Interviewer: How does a nanobody grip a surface where greasy leucines lie among polar threonines and charged side chains? That is the problem at this site on a LuxR family transcriptional regulator from Filimonas.

The target sequence is: MEKALRKQLIEEAKNKKSVMGVLSLKNTLTGKQYIEGSLNTDALVNRIRFSLKNGLLKNEALQKDWQELGESCFVFEVVHIVKRDEKLYTNYSKEIQKATTAVIAQQIISNGLLYNEL

The starting nanobody, numbered sequentially along its chain, is: QVQLQESGGGLVQAGGSLRLSCTYSGQTSSITAMGWFRQAPGKERETVATINFLDGSTQYADAVKGRFTISRDNAKDTVYLEMNSLKPEDTAVYYCASANLLSRSSERINWGQGTQVTVSS

Structure prediction before any mutation:
């Protein structure tokens, strides 16, 4: 009679799925955004935050503003979710790249500032 | 380029009020936003409040919502921070900052000198 335990383990796996999609890191003073797609947006947030705290981010403008304005001036947000489809083995990297390009294009169309080098 | 001059800091008892002023001068037509930041000893600088010059929208840190108000007086080239119901935790050096658009994709942050706010219990 272990069906309840098995069901609980399945629910825990479902609740721990990482979100795929497009991340924004927004400077709340200027509105300037850094846009990056990821198969695991939680891991991406952790890597960017670690790099910024240690002065290691390659994007020099973002690194400079982070150090100057402080972490509390910045907000991480997933701005587009790419859903998993277990019936189809889709090339999720390509879908994420398309979504990232679209988010960047929309920011450009709205005259928004970007940390992304184009 | 842009000069920012803060005033209005000082010592106040808990529950009291202060109004900070930040007067901006120089190449001010490029300013797109201004904000108040604060830094307590041994802590990282944190955002207190911002005001967007294009649409007038404001943002506040959770810790100050309902107690602090940022505002702009265009005639006096001044941004204010009205601070009410002050707490000892609000003790910090308060800095004014401006975001200045240099080009379509480039901006500069300018800082005031800071003004000390001390809230005694």
């Amino acid at each position: 009679m272990e069906k309840a335990l098995r069901k609980q383990l399945i629910e825990e796996a479902k609740n721990k799925k990482s979100v795929m999609g497009v991340l924004s890191l927004k400077n709340t003073l200027t509105g300037k955004q850094y846009i990056e797609g990821s198969l695991n947006t939680d891991a991406l947030v952790n890597r960017i935050r670690f790099s910024l705290k240690n002065g290691l981010l390659k994007n020099e403008a973002l690194q400079k503003d982070w150090q100057e304005l402080g972490e509390s001036c910045f907000v991480f947000e997933v701005v587009h979710i790419v859903k998993r489809d277990e019936k189809l083995y889709t090339n999720y990297s390509k879908e994420i790249q398309k979504a990232t390009t679209a988010v960047i294009a929309q920011q450009i169309i709205s005259n928004g500032l970007l940390y992304n080098e184009l | 380029q842009v000069q920012l001059q803060e005033s209005g800091g000082g010592l106040v008892q808990a529950g009291g009020s202060l109004r900070l002023s930040c007067t901006y001068s120089g190449q001010t037509s490029s300013i797109t936003a201004m904000g108040w930041f604060r830094q307590a000893p041994g802590k990282e600088r944190e955002t207190v409040a911002t005001i967007n010059f294009l649409d007038g929208s404001t943002q506040y840190a959770d810790a100050v919502k309902g107690r602090f108000t940022i505002s702009r007086d265009n005639a006096k080239d001044t941004v204010y921070l009205e601070m009410n119901s002050l707490k000892p935790e609000d003790t910090a050096v308060y800095y004014c900052a401006s975001a200045n658009l240099l080009s379509r994709s480039s901006e500069r942050i300018n800082w005031g000198q800071g003004t000390q706010v001390t809230v005694s219990s």

Designer: It has to cover nonpolar surface without stranding polar groups. All structures and binding effects here are model predictions, and experiments might show something different.

Interviewer: What comes of changing the nanobody's arginine 104 to asparagine and isoleucine 109 to glutamine, both in CDR3?

Designer: The variant ranks far worse. Originally, Arg104 hydrogen-bonds to target Asn111, and Ile109 rests against target Glu68 and Leu69. The variant has no reliable pose, so neither replacement can be singled out.

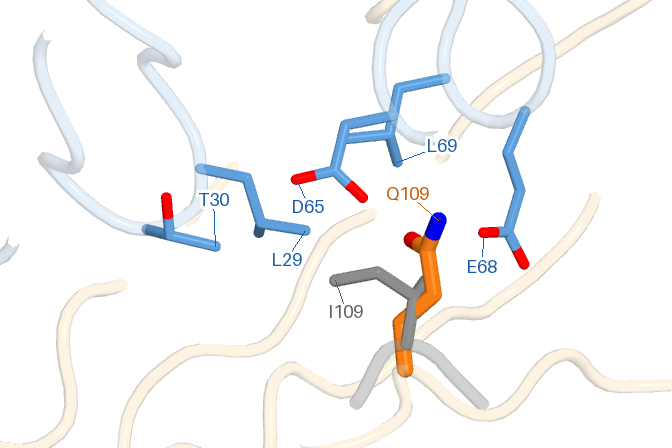
Isoleucine 109 to glutamine, overlaid on the parent pose near target Leu29, Glu68 and Leu69, with the old side chain gray, the new orange and the target blue. The close-ups each come from a single predicted structure, whose polar contacts are dashed; the text goes by what most predictions agree on, which may be fewer bonds.

Interviewer: And arginine 108 to lysine, in the same loop?

Designer: Predicted affinity increases, and this becomes the parent sequence. Both side chains are positive and neither touches the target consistently, so contacts don't explain the gain.

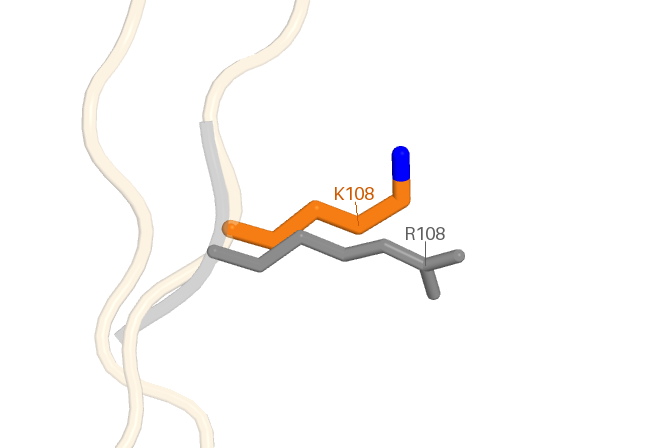
Arginine 108 to lysine, with no target residue close enough to draw.

Interviewer: What about alanine 99 to glycine with serine 106 to asparagine?

Designer: Predicted affinity is far lower. In the parent's CDR3, Ala99 lies against target Leu29, while Ser106 has no stable partner. The variant cannot be placed with confidence, leaving the cause open.

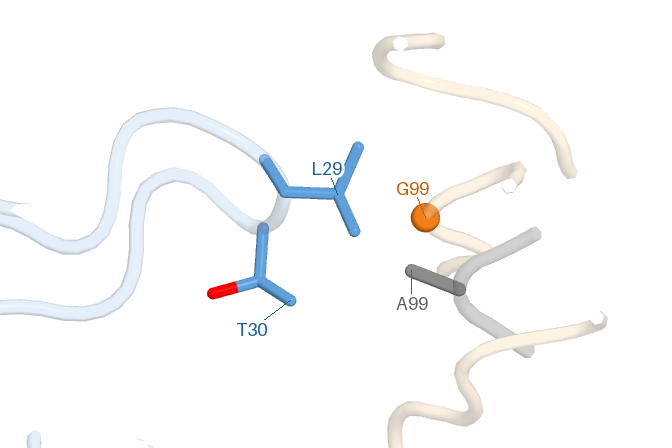
Alanine 99 to glycine beside target Leu29 and Thr30.

Interviewer: Take alanine 33 to glycine in CDR1, with glutamine 59 to asparagine in CDR2.

Designer: That ranks better, and both are kept. Position 33 now only grazes target Leu29, while position 59 stays against target Thr28. Binder Thr50 gains a hydrogen bond to Thr28, and binder Ala99 and Ile109 reach target Thr30 and Leu29, respectively. Together, the smaller side chains may let their neighbours settle closer.

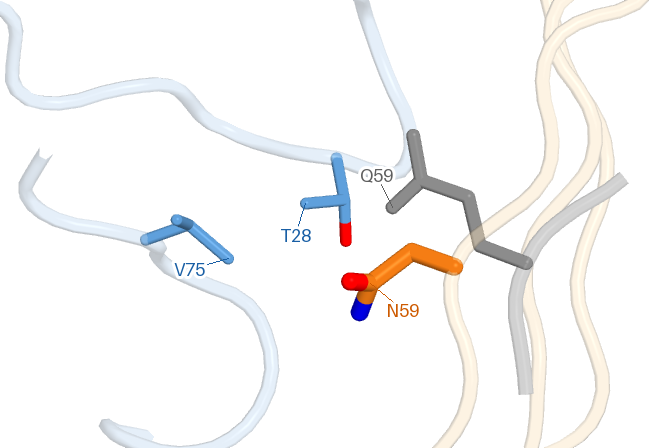
Glutamine 59 to asparagine near target Thr28 and Val75.

Interviewer: How does glutamate 107 to valine fare in CDR3?

Designer: Predicted affinity is essentially unchanged, so the parent sequence stays. Glutamate lies along target Lys32 and forms a salt bridge with it, but sits near the target's negative Asp65. Valine touches target Thr30 instead. The lost attraction may offset the new contact and relieved repulsion.

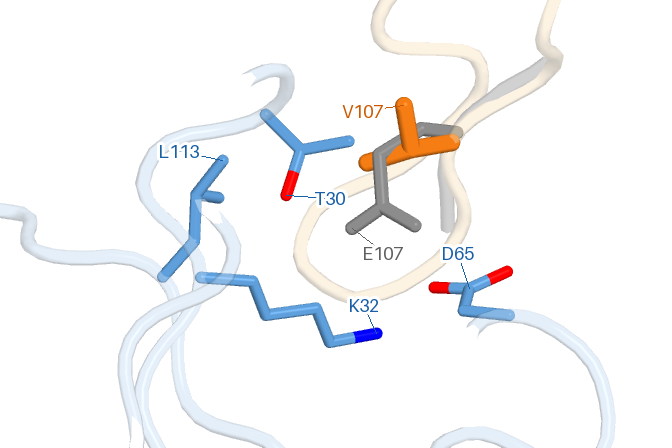
Glutamate 107 to valine among target Thr30, Lys32, Asp65 and Leu113.

Interviewer: And threonine 32 to valine in CDR1, with threonine 50 to phenylalanine in CDR2?

Designer: This pair ranks far worse, with no dependable pose. Binder Thr32 only brushes target Thr30, but Thr50 hydrogen-bonds to target Thr28 and fits against it and Leu29. Phenylalanine lacks the hydroxyl and may crowd that loop, though valine could also contribute.

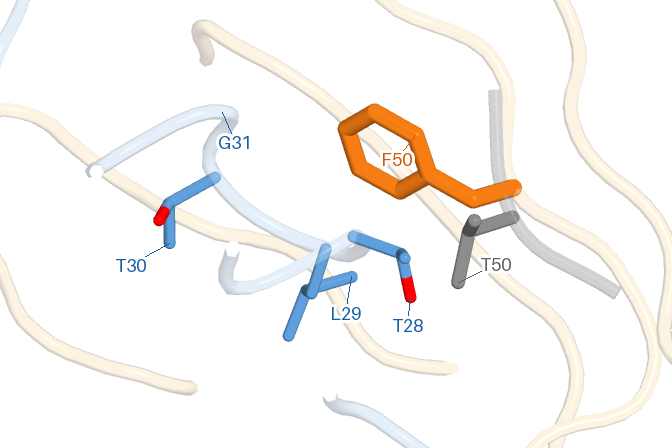
Threonine 50 to phenylalanine beside target Thr28, Leu29 and Thr30.

Interviewer: What does leucine 101 to phenylalanine do in CDR3?

Designer: Predicted affinity decreases. Either side chain meets target Leu113, but framework Phe37 loses contact with target Leu29. The larger ring may shift how the nanobody sits.

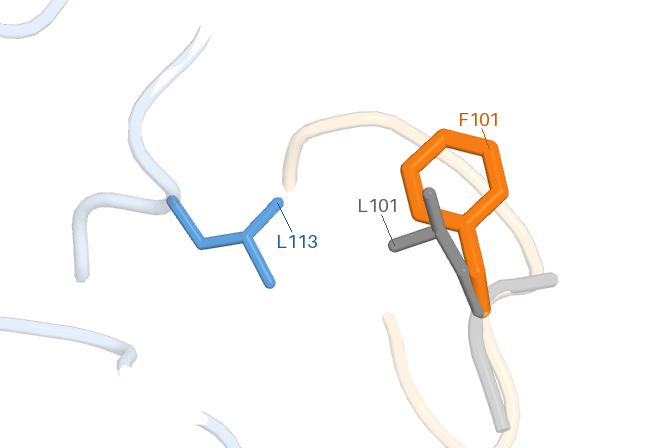
Leucine 101 to phenylalanine next to target Leu113.

Interviewer: What about alanine 97 to serine with alanine 99 to glycine?

Designer: Predicted affinity is higher, and both CDR3 replacements join the parent sequence. Ser97 rests against target Leu29, which alanine hardly reaches, while Gly99 eases off Leu29 and Thr30. Binder Thr32 gains a hydrogen bond to the target's Thr30 backbone, although binder Phe37 leaves Leu29. Gly99 is evidently acceptable in this company, but neither replacement earns the credit alone.

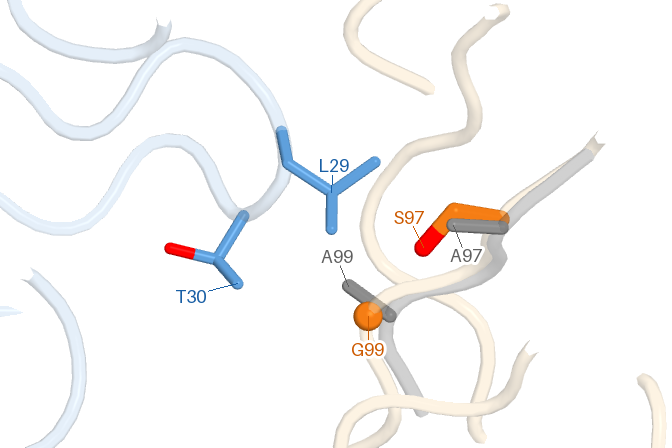
Alanine 97 to serine and alanine 99 to glycine near target Leu29 and Thr30.

Interviewer: At those positions, how do serine 97 to aspartate and glycine 99 to proline compare?

Designer: They rank far worse, and no trustworthy pose emerges. Aspartate may put charge where serine meets the target's nonpolar Leu29, and proline may distort the backbone where glycine skims that loop.

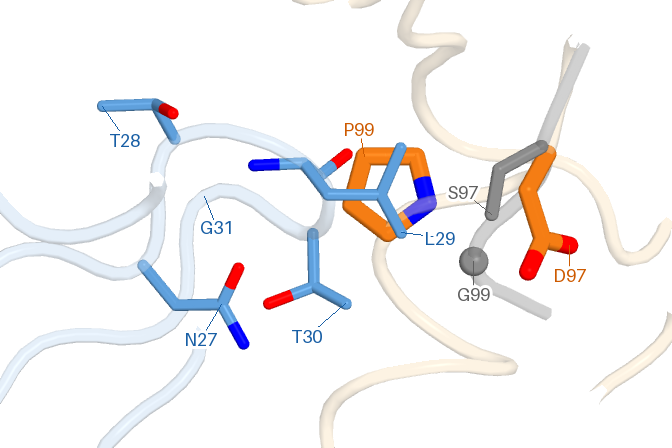
Serine 97 to aspartate and glycine 99 to proline, overlaid on the parent pose near target Asn27 through Gly31.

Interviewer: And glycine 35 to phenylalanine in CDR1, with serine 97 to isoleucine?

Designer: Predicted affinity decreases sharply, and the pose is uncertain. Gly35 lightly touches target Leu29 and Ser97 sits against it, so two bulky replacements probably fill space that leucine needs.

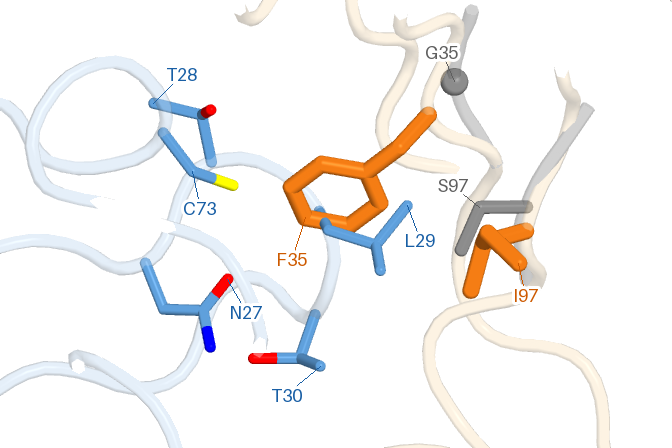
Glycine 35 to phenylalanine and serine 97 to isoleucine, overlaid on the parent pose near target Leu29 and Cys73.

Interviewer: What happens with asparagine 59 to threonine?

Designer: It ranks about level, and asparagine stays. Both compact polar residues contact target Thr28. Binder Thr50 loses a hydrogen bond to Thr28, apparently at little cost.

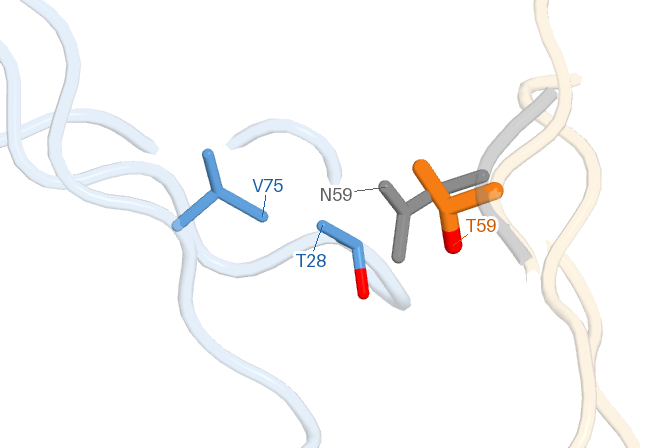
Asparagine 59 to threonine near target Thr28 and Val75.

Interviewer: And glutamate 107 to tryptophan?

Designer: Predicted affinity is lower. The ring reaches target Thr30 and Leu113, but the salt bridge to target Lys32 disappears, as does binder Ser105's backbone hydrogen bond to that lysine. Since valine gives up the bridge without a net penalty, bulk and the lost hydrogen bond are likelier causes.

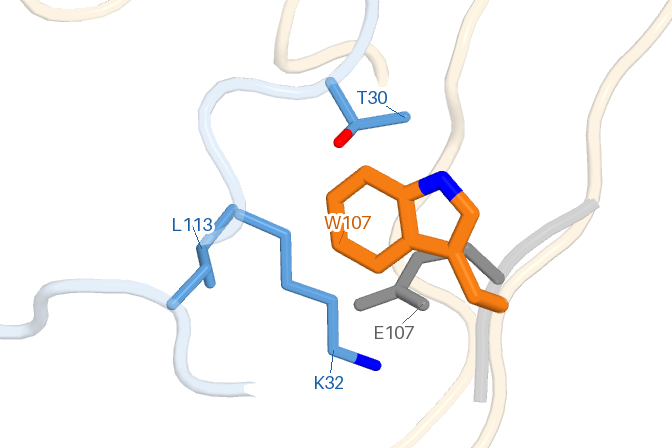
Glutamate 107 to tryptophan among target Thr30, Lys32 and Leu113.

Interviewer: Consider leucine 101 to threonine with isoleucine 109 to leucine.

Designer: That variant ranks far worse. Position 101 lets go of target Leu113, and position 109 keeps target Glu68 and Leu69 but loses Leu29. Binder Phe37 regains Leu29 as Ser97 loses it, and hydrogen bonds from binder Arg45 to target Glu68 and binder Ser105 to target Lys32 vanish. The pair seems to unsettle the wider interface.

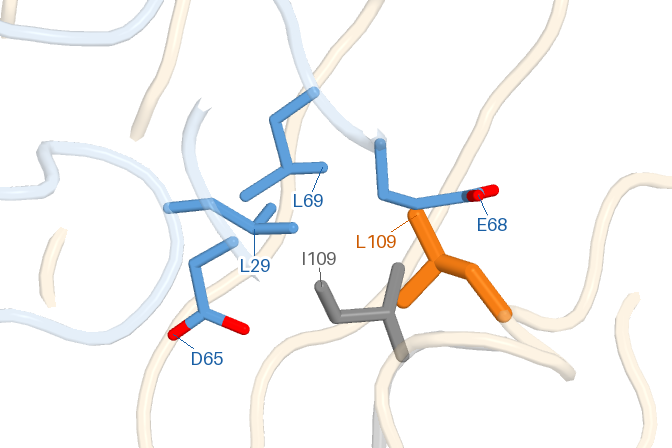
Isoleucine 109 to leucine near target Leu29, Glu68 and Leu69.

Interviewer: How about threonine 32 to tyrosine?

Designer: Predicted affinity is much lower. Tyrosine trades the hydrogen bond to the target's Thr30 backbone for contact with target Leu113. Binder Ser97 and Ser105 also lose their hold on target Leu29 and Lys32, suggesting that the ring displaces CDR3.

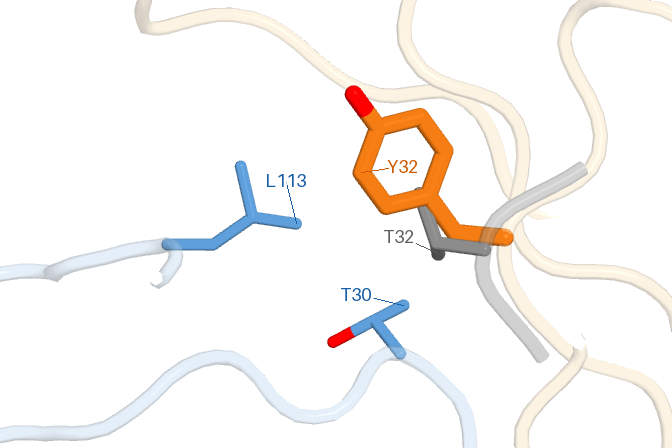
Threonine 32 to tyrosine beside target Thr30 and Leu113.

Interviewer: What does glutamate 107 to valine do in the current parent sequence?

Designer: Here it ranks better and is carried forward. As before, valine meets target Thr30, giving up both attraction to target Lys32 and repulsion from target Asp65. The parent now has Ser97 and Gly99, which may tip the balance, but the contacts don't show why.

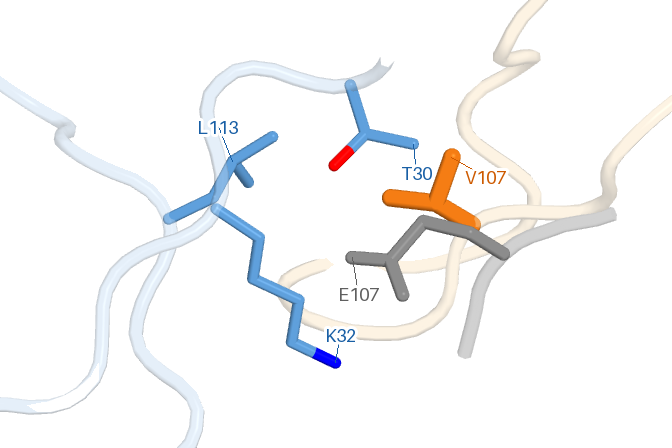
Glutamate 107 to valine near target Thr30, Lys32 and Leu113.

Interviewer: And threonine 50 to aspartate?

Designer: Predicted affinity decreases greatly. Aspartate still touches target Thr28 and Leu29 and keeps one hydrogen bond to Thr28, but loses the one to its backbone. Binder Asn59 gains a bond to Thr28 and Trp111 leans on target Glu68, while binder Thr32 and Ser97 leave target Leu113 and Leu29. Burying charge beside a leucine probably outweighs the gains.

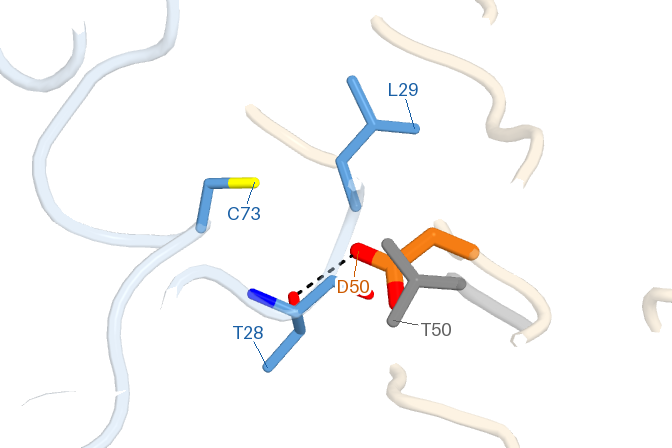
Threonine 50 to aspartate near target Thr28, Leu29 and Cys73.

Interviewer: What about serine 98 to aspartate with leucine 101 to phenylalanine?

Designer: This CDR3 pair ranks far worse. Position 98 still grazes target Leu29, position 101 still meets target Leu113, and binder Arg104 gains a hydrogen bond to target Asn111, so contacts explain little. Phenylalanine alone is unfavorable in an earlier parent, and charge near Leu29 may add to that.

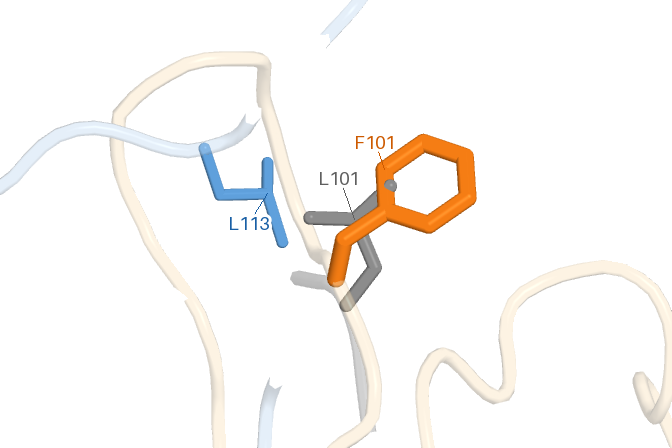
Leucine 101 to phenylalanine beside target Leu113.

Interviewer: Which design is best overall?

Designer: The one carrying Gly33, Asn59, Ser97, Gly99, Val107 and Lys108. It ranks far better than the start, with a confidently predicted interface.

Its sequence is: QVQLQESGGGLVQAGGSLRLSCTYSGQTSSITGMGWFRQAPGKERETVATINFLDGSTNYADAVKGRFTISRDNAKDTVYLEMNSLKPEDTAVYYCSSGNLLSRSSVKINWGQGTQVTVSS

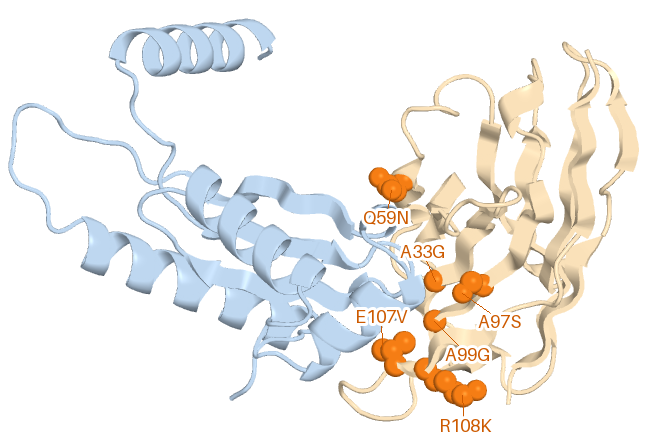
The final complex, with the target pale blue, the binder pale orange and side chains that differ from the start as orange spheres.

Interviewer: What does this target want from a binder?

Designer: The predictions favor a close, uncharged fit around the target's Thr28, Leu29 and Thr30. That means small binder residues at 33, 35, 97 and 99, hydrogen-bonding threonines at 32 and 50, and a compact polar residue at 59.

They also favor aliphatic side chains in CDR3: Leu101 against target Leu113, Val107 against target Thr30, and Ile109 spanning target Leu29, Glu68 and Leu69, with Ser105's backbone bond to target Lys32 preserved. In the framework, aromatic Phe37 and Trp111 cover target Leu69, while Arg45 and Thr47 hydrogen-bond to the target's helical surface, though no variant tests those four.

The things to avoid, by these predictions, are negative charge or bulk near target Leu29, and aromatic rings at binder positions 32, 101 and 107, even when they add contacts.